# A minibinder against the C76 strand of an hnRNP A0-like protein

A cysteine at the end of a strand sat at the centre of this site, flanked by aromatic side chains and an aspartate. The target was a heterogeneous nuclear ribonucleoprotein A0-like protein from Cyprininae, possibly a single domain of it.

Target: MSDGLVQLQSSSHHKNLLNAMWKLRTMGNLCDITVQVDFQGELEEFEAHQVVLAASSGYFESHLLANDQVKKIFLCDFLPHAFEKFLEYAYFGKIEVEKSYISTVLQMAKLLKCQDLVDACEAETPSGVSDETLQKDGVSSNTEVKTKQEPVRRATKRKKSLKVVGNIRDALV

Starting binder, 72 residues: NELSEEEERELSQLMQVMLALSNYHFEVQNGLLKGDESTEEVYERIFKEYGVSDKVKKLARKRWEKFKKRNQ

Predicted starting complex, target first:
Amino acid sequence: MSDGLVQLQSSSHHKNLLNAMWKLRTMGNLCDITVQVDFQGELEEFEAHQVVLAASSGYFESHLLANDQVKKIFLCDFLPHAFEKFLEYAYFGKIEVEKSYISTVLQMAKLLKCQDLVDACEAETPSGVSDETLQKDGVSSNTEVKTKQEPVRRATKRKKSLKVVGNIRDALV
Amino acid sequence: NELSEEEERELSQLMQVMLALSNYHFEVQNGLLKGDESTEEVYERIFKEYGVSDKVKKLARKRWEKFKKRNQ
């Protein structure tokens, strides 16, 4: 290789890009897909970017590449809060959740073929012990909403039917 | 409380079946399938594929019928 090549890079580029893409999503800009999440008749819609979903999830990759006219994907019987956590992960590569919610997130990550998130959840199983980044804030910080993301179509009644944080078996009712 | 082994298995089965039904819906909506199976034929195929319990079958049918009505 020639000695005349220089590499120009920024240590903050990836963070700035991810933040910018999240901001575009929360403002509804350039979104080209709606994911309709329906839990037992409680419907929530999430607007997003196909490229982010496809890059983060084998489920979305296969569905979005199967037809370039796709405008909406339906996820029946998915928990909207869990899907919101998946979106945060897809855009930022990290999420905070209560330990009691990990099994819920894990099941969804398996279905959506989000292997990185599956690996992260499994590292936090009883045999996994690396959570120093989550220990203090890790009450899944009652603040996941604090990402100040205010989805226009967010419904609050989901919380009452899914006190799942403490008992996931309610999904089997 | 944590889920029992049975409850965890039933939850996994239910989620898999509901996703399979959603995939079928997606394929029909996007012209990837003709959608000429009857509702019972779709259930029979998907329930057989995942080997689900009678409890999960009843939950899935109930949830899917409600979903279809909301999306009429």

The structures were predicted, and every verdict on binding was computed from them rather than measured. Each trial was built on and compared with the reference, the best design up to that point.

## Helix 1 and the end of helix 3

Trial 1 made E10F in binder helix 1, where the glutamate had only grazed target L172. The mutation was predicted to impair binding. No reliable pose emerged, and so faint an original contact did not explain why.

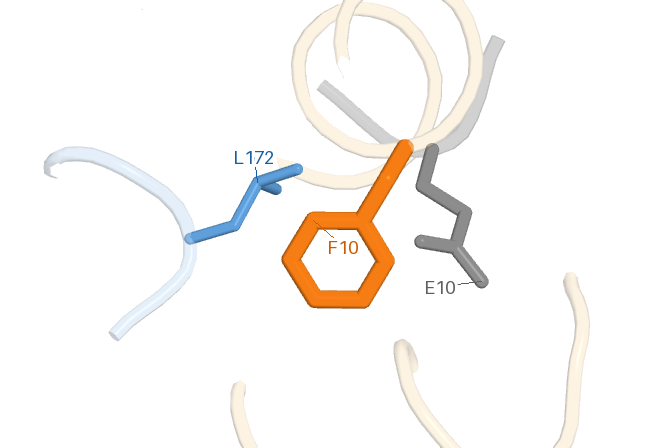
E10F near target L172, with the variant laid onto the earlier pose; close-ups show old side chains in gray, new ones in orange and target residues in blue. The close-ups each come from a single predicted structure, whose polar contacts are dashed; only those that persist from model to model count as bonds in the text.

Trial 2 tested W64F/N71F in helix 3. W64 had rested on target C76, while N71 hydrogen-bonded to Q36 and lay against F74. The calculation disfavored the pair and could not place the binder with confidence. A smaller ring at 64 or lost polarity at 71 could have been responsible.

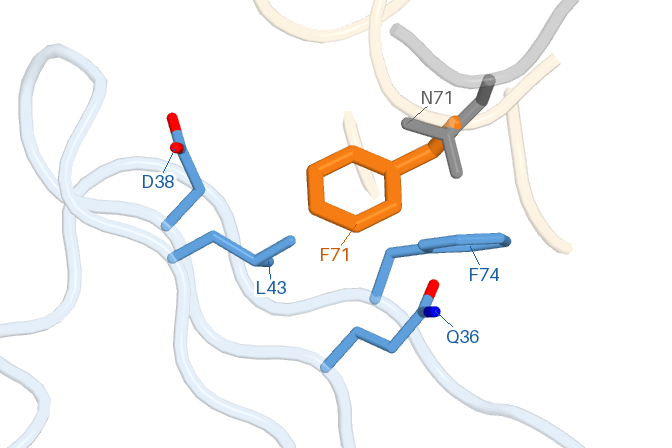
N71F with target Q36, D38, L43 and F74.

In trial 3, L19V changed a helix 1 leucine nestled among target Y59, F78 and L111. The modelled interface deteriorated sharply, leaving no dependable pose. Valine is shorter and branches next to the backbone, so it probably could not reach into this hydrophobic pocket.

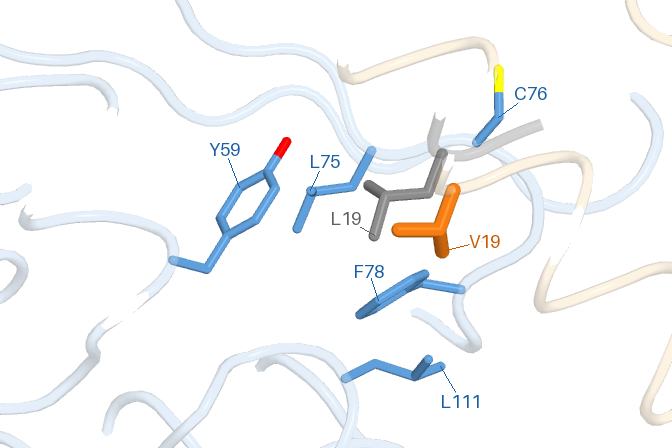
L19V with target Y59, L75, C76, F78 and L111.

Trial 4 returned to the glutamate skimming target L172, with E10K. Binding was predicted to suffer, and the docking was uncertain. Since both a ring and a positive charge had fared worse here, E10 may have helped through its charge or by stabilizing the binder.

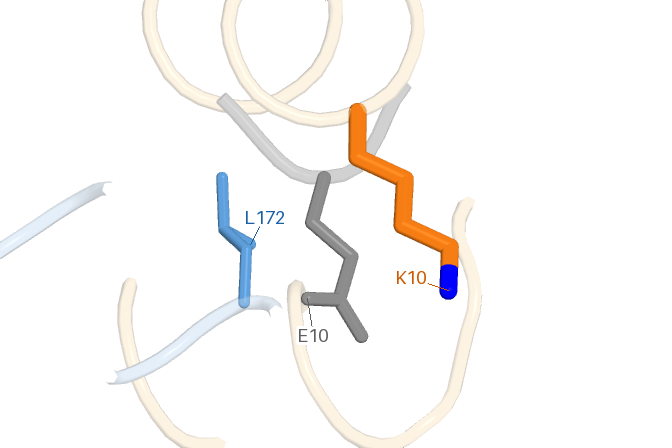
E10K beside target L172.

## The central strand and its flanks

Trial 5 introduced S22N, where the serine had hydrogen-bonded to the backbone of target C76. The modelled interface improved greatly, and this became the reference. Asparagine kept the bond and added packing against L75 and C76, while the backbone of binder N1 gained a hydrogen bond to target R169. The larger amide likely filled spare room while still satisfying the strand's backbone.

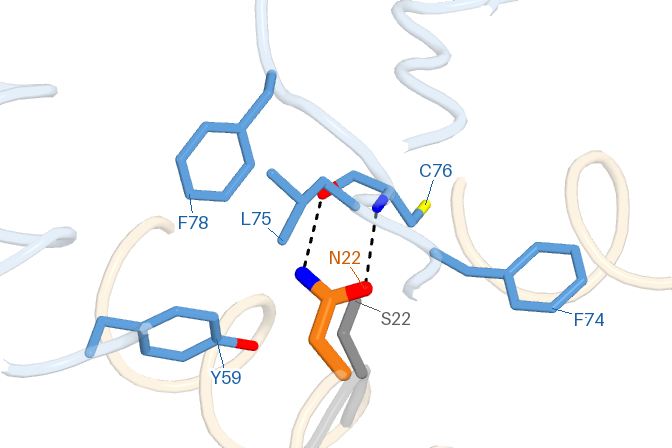
S22N with target Y59, F74, L75, C76 and F78.

Trial 6 combined L11K/M15I. L11 had covered target I168 and L172, and M15 had touched Q107, L111 and I168. The calculation strongly disfavored the result. K11 only brushed Q107, I15 lost I168, and the binder shifted. N22 found hydrogen bonds to Y59 and the F74 backbone, but binder N1 and L3 left R169, and L14 left A171. Uncovering the target's hydrophobic C-terminal helix was a plausible cause, though neither mutation was tested alone.

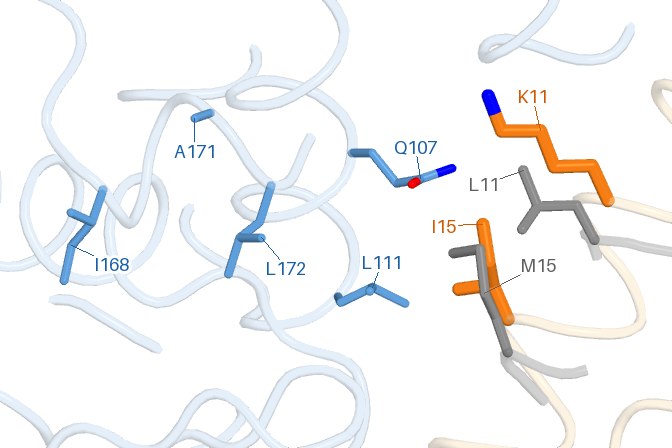
L11K/M15I with target Q107, L111, I168, A171 and L172.

L3F/N22I followed in trial 7. L3, in the binder's opening loop, had leaned on target R169, and N22 had held L75 and C76. This was predicted to impair binding severely, and no trustworthy pose was found. Isoleucine cannot make the side-chain hydrogen bond to C76, although F3 may also have contributed.

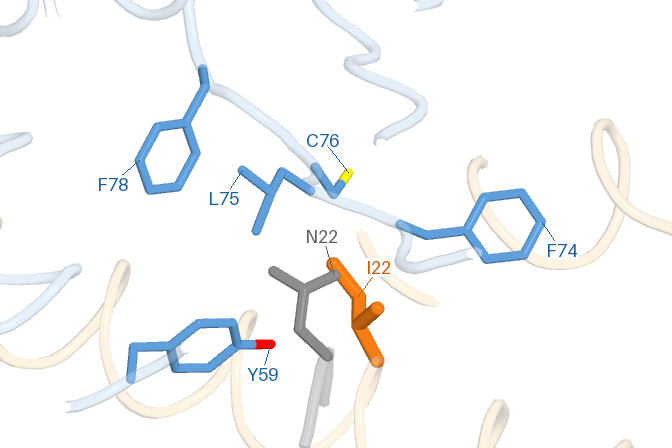
N22I with target Y59, F74, L75, C76 and F78.

## The acidic residues and the polar rim

Trial 8 paired N30G/R70H. The backbone of N30 had hydrogen-bonded to target N67, while R70 formed a salt bridge with D38 and touched G41. The modelled interface deteriorated markedly. G30 retained its backbone bond, but H70 had no lasting contact and binder F67 lost D38, although K66 gained a bond to the Q40 backbone. The short, mostly neutral histidine probably could not replace the salt bridge, and glycine may also have loosened helix 1.

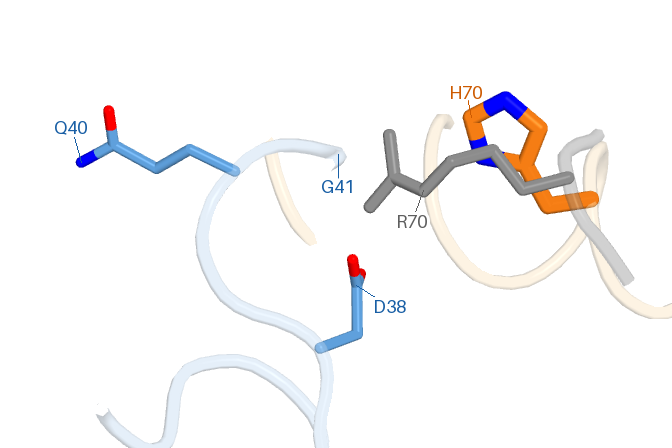
R70H with target D38, Q40 and G41.

Trial 9 tried M18R, at a methionine lying against target D77. It was heavily disfavored by the calculation, which settled on no clear pose. A nearby aspartate did not guarantee a useful salt bridge, perhaps because binder R63 already paired with it and a second arginine crowded the spot.

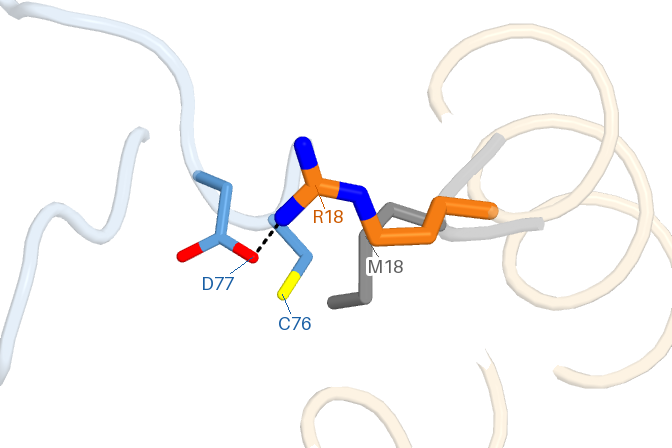
M18R with target C76 and D77.

Trial 10 made N1Q/R63N. N1 had bonded to target R169 through its backbone. R63 had formed the D77 salt bridge, packed against Q40 and A171, and hydrogen-bonded to the backbones of A171 and V173. Predicted binding fell steeply, with no credible placement. Asparagine lacks arginine's reach and charge, making R63N the likelier cause, though it was not isolated.

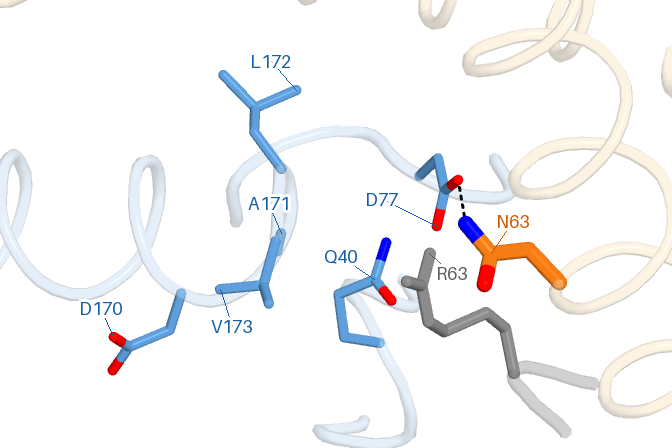
R63N with target Q40, D77, D170, A171, L172 and V173.

## Around Y59 and the target's tail

In trial 11, N23D altered an asparagine hydrogen-bonded to target Y59 and H63. The modelled interface was essentially unchanged, and the reference stayed. Aspartate preserved both bonds, suggesting that an acceptor of this length sufficed, charged or not.

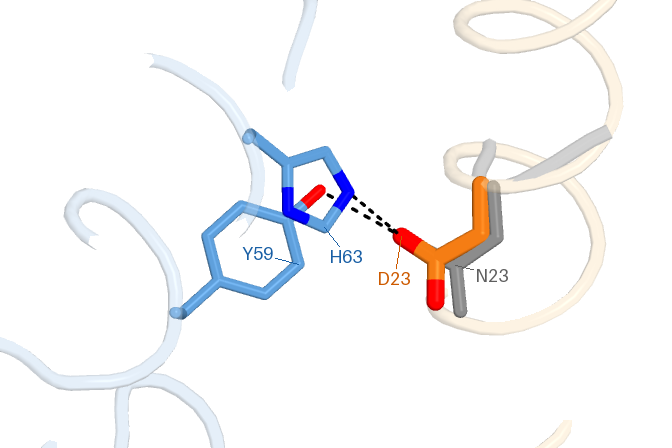
N23D with target Y59 and H63.

Trial 12 tested L19Y/K55F. L19 had occupied the target's Y59, F78 and L111 pocket, and K55 in helix 3 had scarcely reached L172. The calculation disfavored this by a wide margin and gave no convincing pose. Tyrosine may have been too bulky and rigid for the pocket, but F55 could have shared the blame.

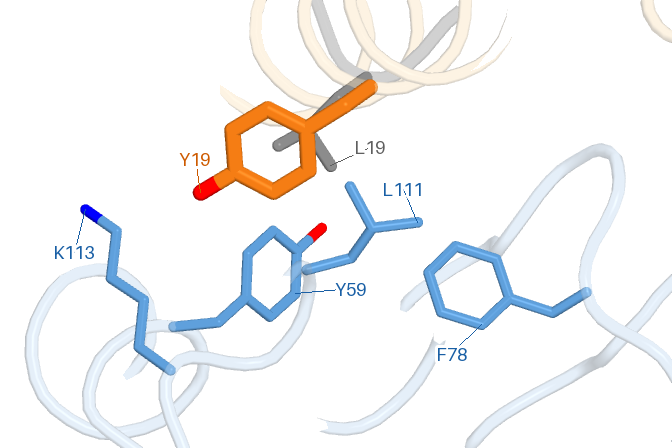
L19Y with target Y59, F78, L111 and K113.

Trial 13 revisited the partner of target Y59 and H63 with N23S. This was predicted to impair binding. Serine held H63 but lost Y59, while binder R70 picked up Q40. Unlike aspartate, it was probably too short to span both partners.

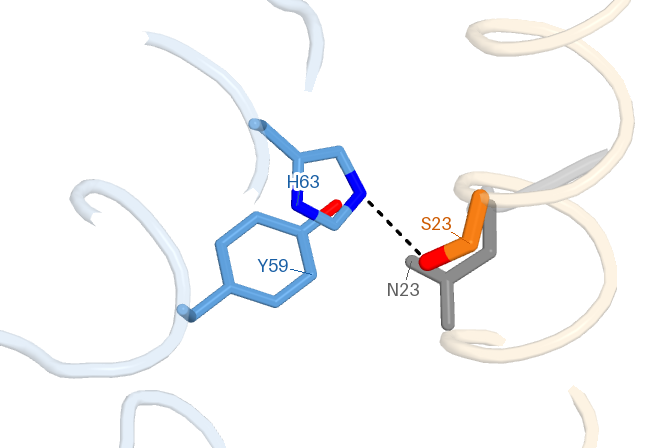
N23S with target Y59 and H63.

Trial 14 joined N1S/L59F, changing the residue whose backbone bonded to target R169 and a helix 3 leucine resting on L172. The modelled interface deteriorated substantially. S1 made no stable contact, while F59 touched both L172 and V173. Binder N22 traded its packing on L75 and C76 for a bond to the F74 backbone, and F26 lost I73. Extra bulk at the edge may have pried the centre loose, though the two mutations were not separated.

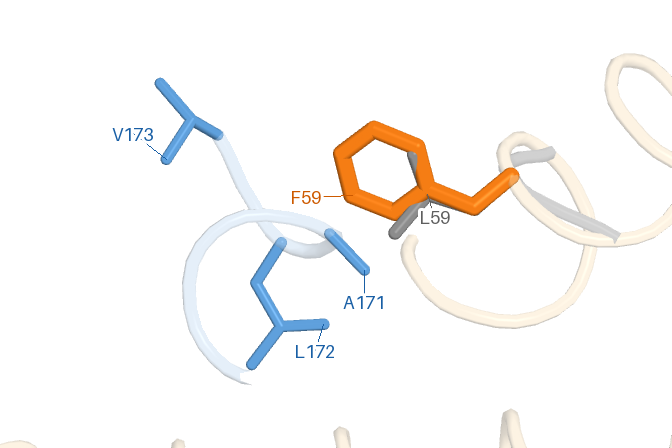
L59F with target A171, L172 and V173, with the old binder laid onto the new pose.

## The pocket, the strand and the binder's ends

Trial 15 made L19M/N71H. L19 had sat against target Y59, F78 and L111, and N71 had engaged Q36 and F74. The pair was predicted to improve binding and became the reference. M19 kept the same pocket partners, while H71 packed on Q36 and hydrogen-bonded to D38. Binder N23 lost its bond to Y59, so that bond was not indispensable. Methionine's flexible reach, the new D38 bond, or both could have explained the gain.

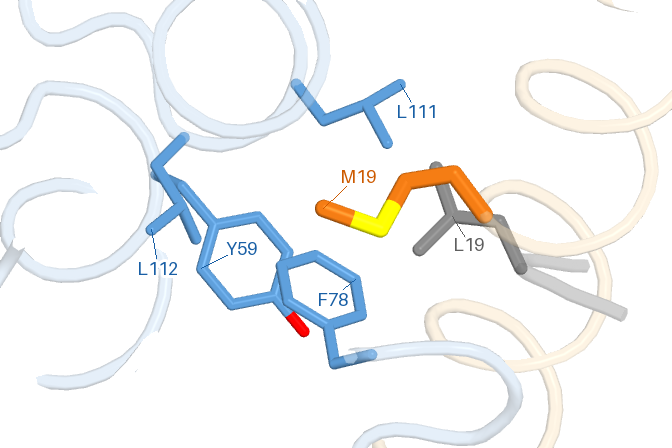
L19M with target Y59, F78, L111 and L112.

Trial 16 introduced N1Y/N22L, replacing the residues that hydrogen-bonded to target R169 and C76. The calculation strongly disfavored it. Y1 touched V165, and L22 packed against F74, L75 and C76, but both bonds were gone. Binder M15 gained F78 and M19 gained L75, while L3, L14 and M15 lost L172, A171 and I168, respectively. As with isoleucine, packing at 22 seemed a poor substitute for the hydrogen bond, although Y1 may have disturbed the target's tail.

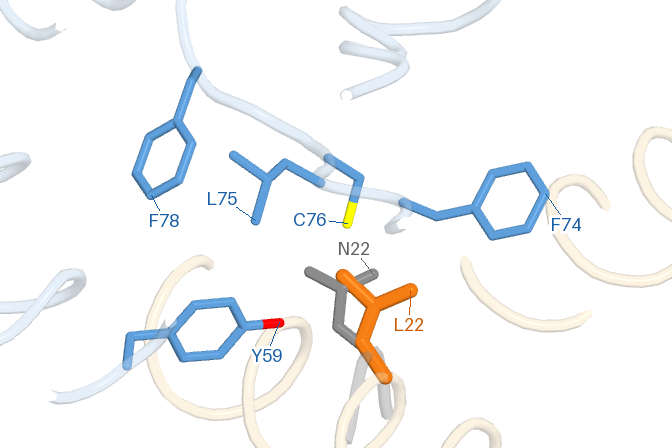
N22L with target Y59, F74, L75, C76 and F78.

Trial 17 tested E2R/H25R. E2 had just grazed target R169, and H25 had lain against F74. The modelled interface improved, making this the reference. R2 only skimmed D131 and R169, R25 had no persistent partner, and binder F67 and H71 lost their packing on F74 and Q36, respectively. The contacts did not explain the gain, though longer-range electrostatics might have contributed.

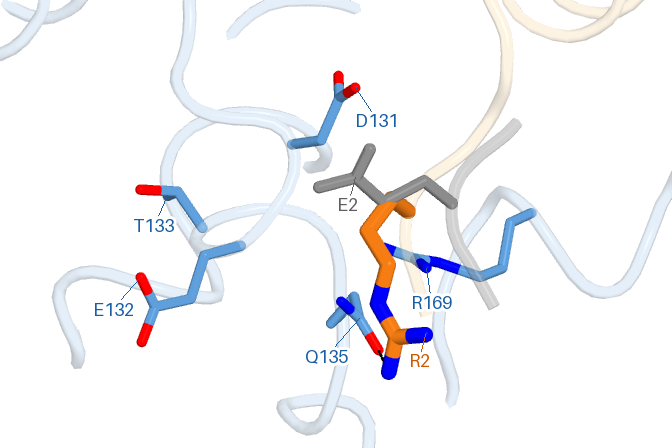
E2R with target D131, E132, T133, Q135 and R169.

## The whole interface

The best design carried E2R/L19M/S22N/H25R/N71H. It had a confidently modelled interface and was predicted to bind far better than the start.

Final binder: NRLSEEEERELSQLMQVMMALNNYRFEVQNGLLKGDESTEEVYERIFKEYGVSDKVKKLARKRWEKFKKRHQ

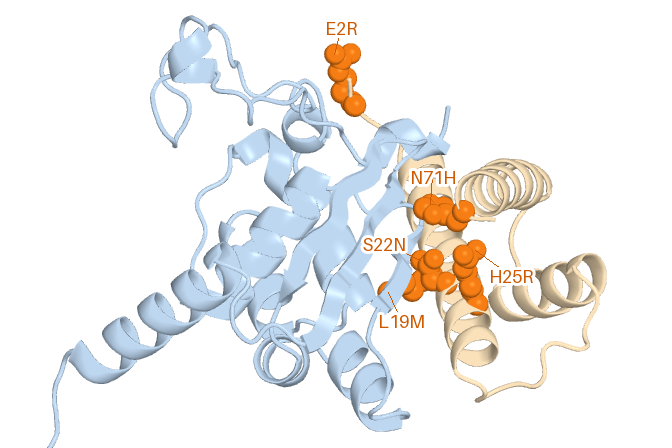
The final complex, with the target in pale blue, the binder in pale orange and the side chains that differ from the start as orange spheres.

At the centre, the predictions favored an asparagine at binder position 22, able to pack on the strand while hydrogen-bonding to the backbone of target C76. Position 19 suited leucine or methionine against Y59, F78 and L111, and position 23 suited asparagine or aspartate near H63.

Around that core, the favored designs kept hydrophobic binder residues L3, L11, L14, M15 and L59 on the target's C-terminal helix, M18 beside D77, F26 against H63, V70 and I73, and W64 and F67 over C76. Arginines at 63 and 70 paired with target D77 and D38, with H71 also bonding to D38. Much of this rested on contacts and paired mutations.

The clearest things to avoid, by these predictions, were valine at 19, arginine at 18, serine at 23, and phenylalanine or lysine at 10. Paired trials also argued against nonpolar residues at 22, tyrosine at 19, lysine at 11, extra bulk at 59, and shortening the arginine at 63 or 70.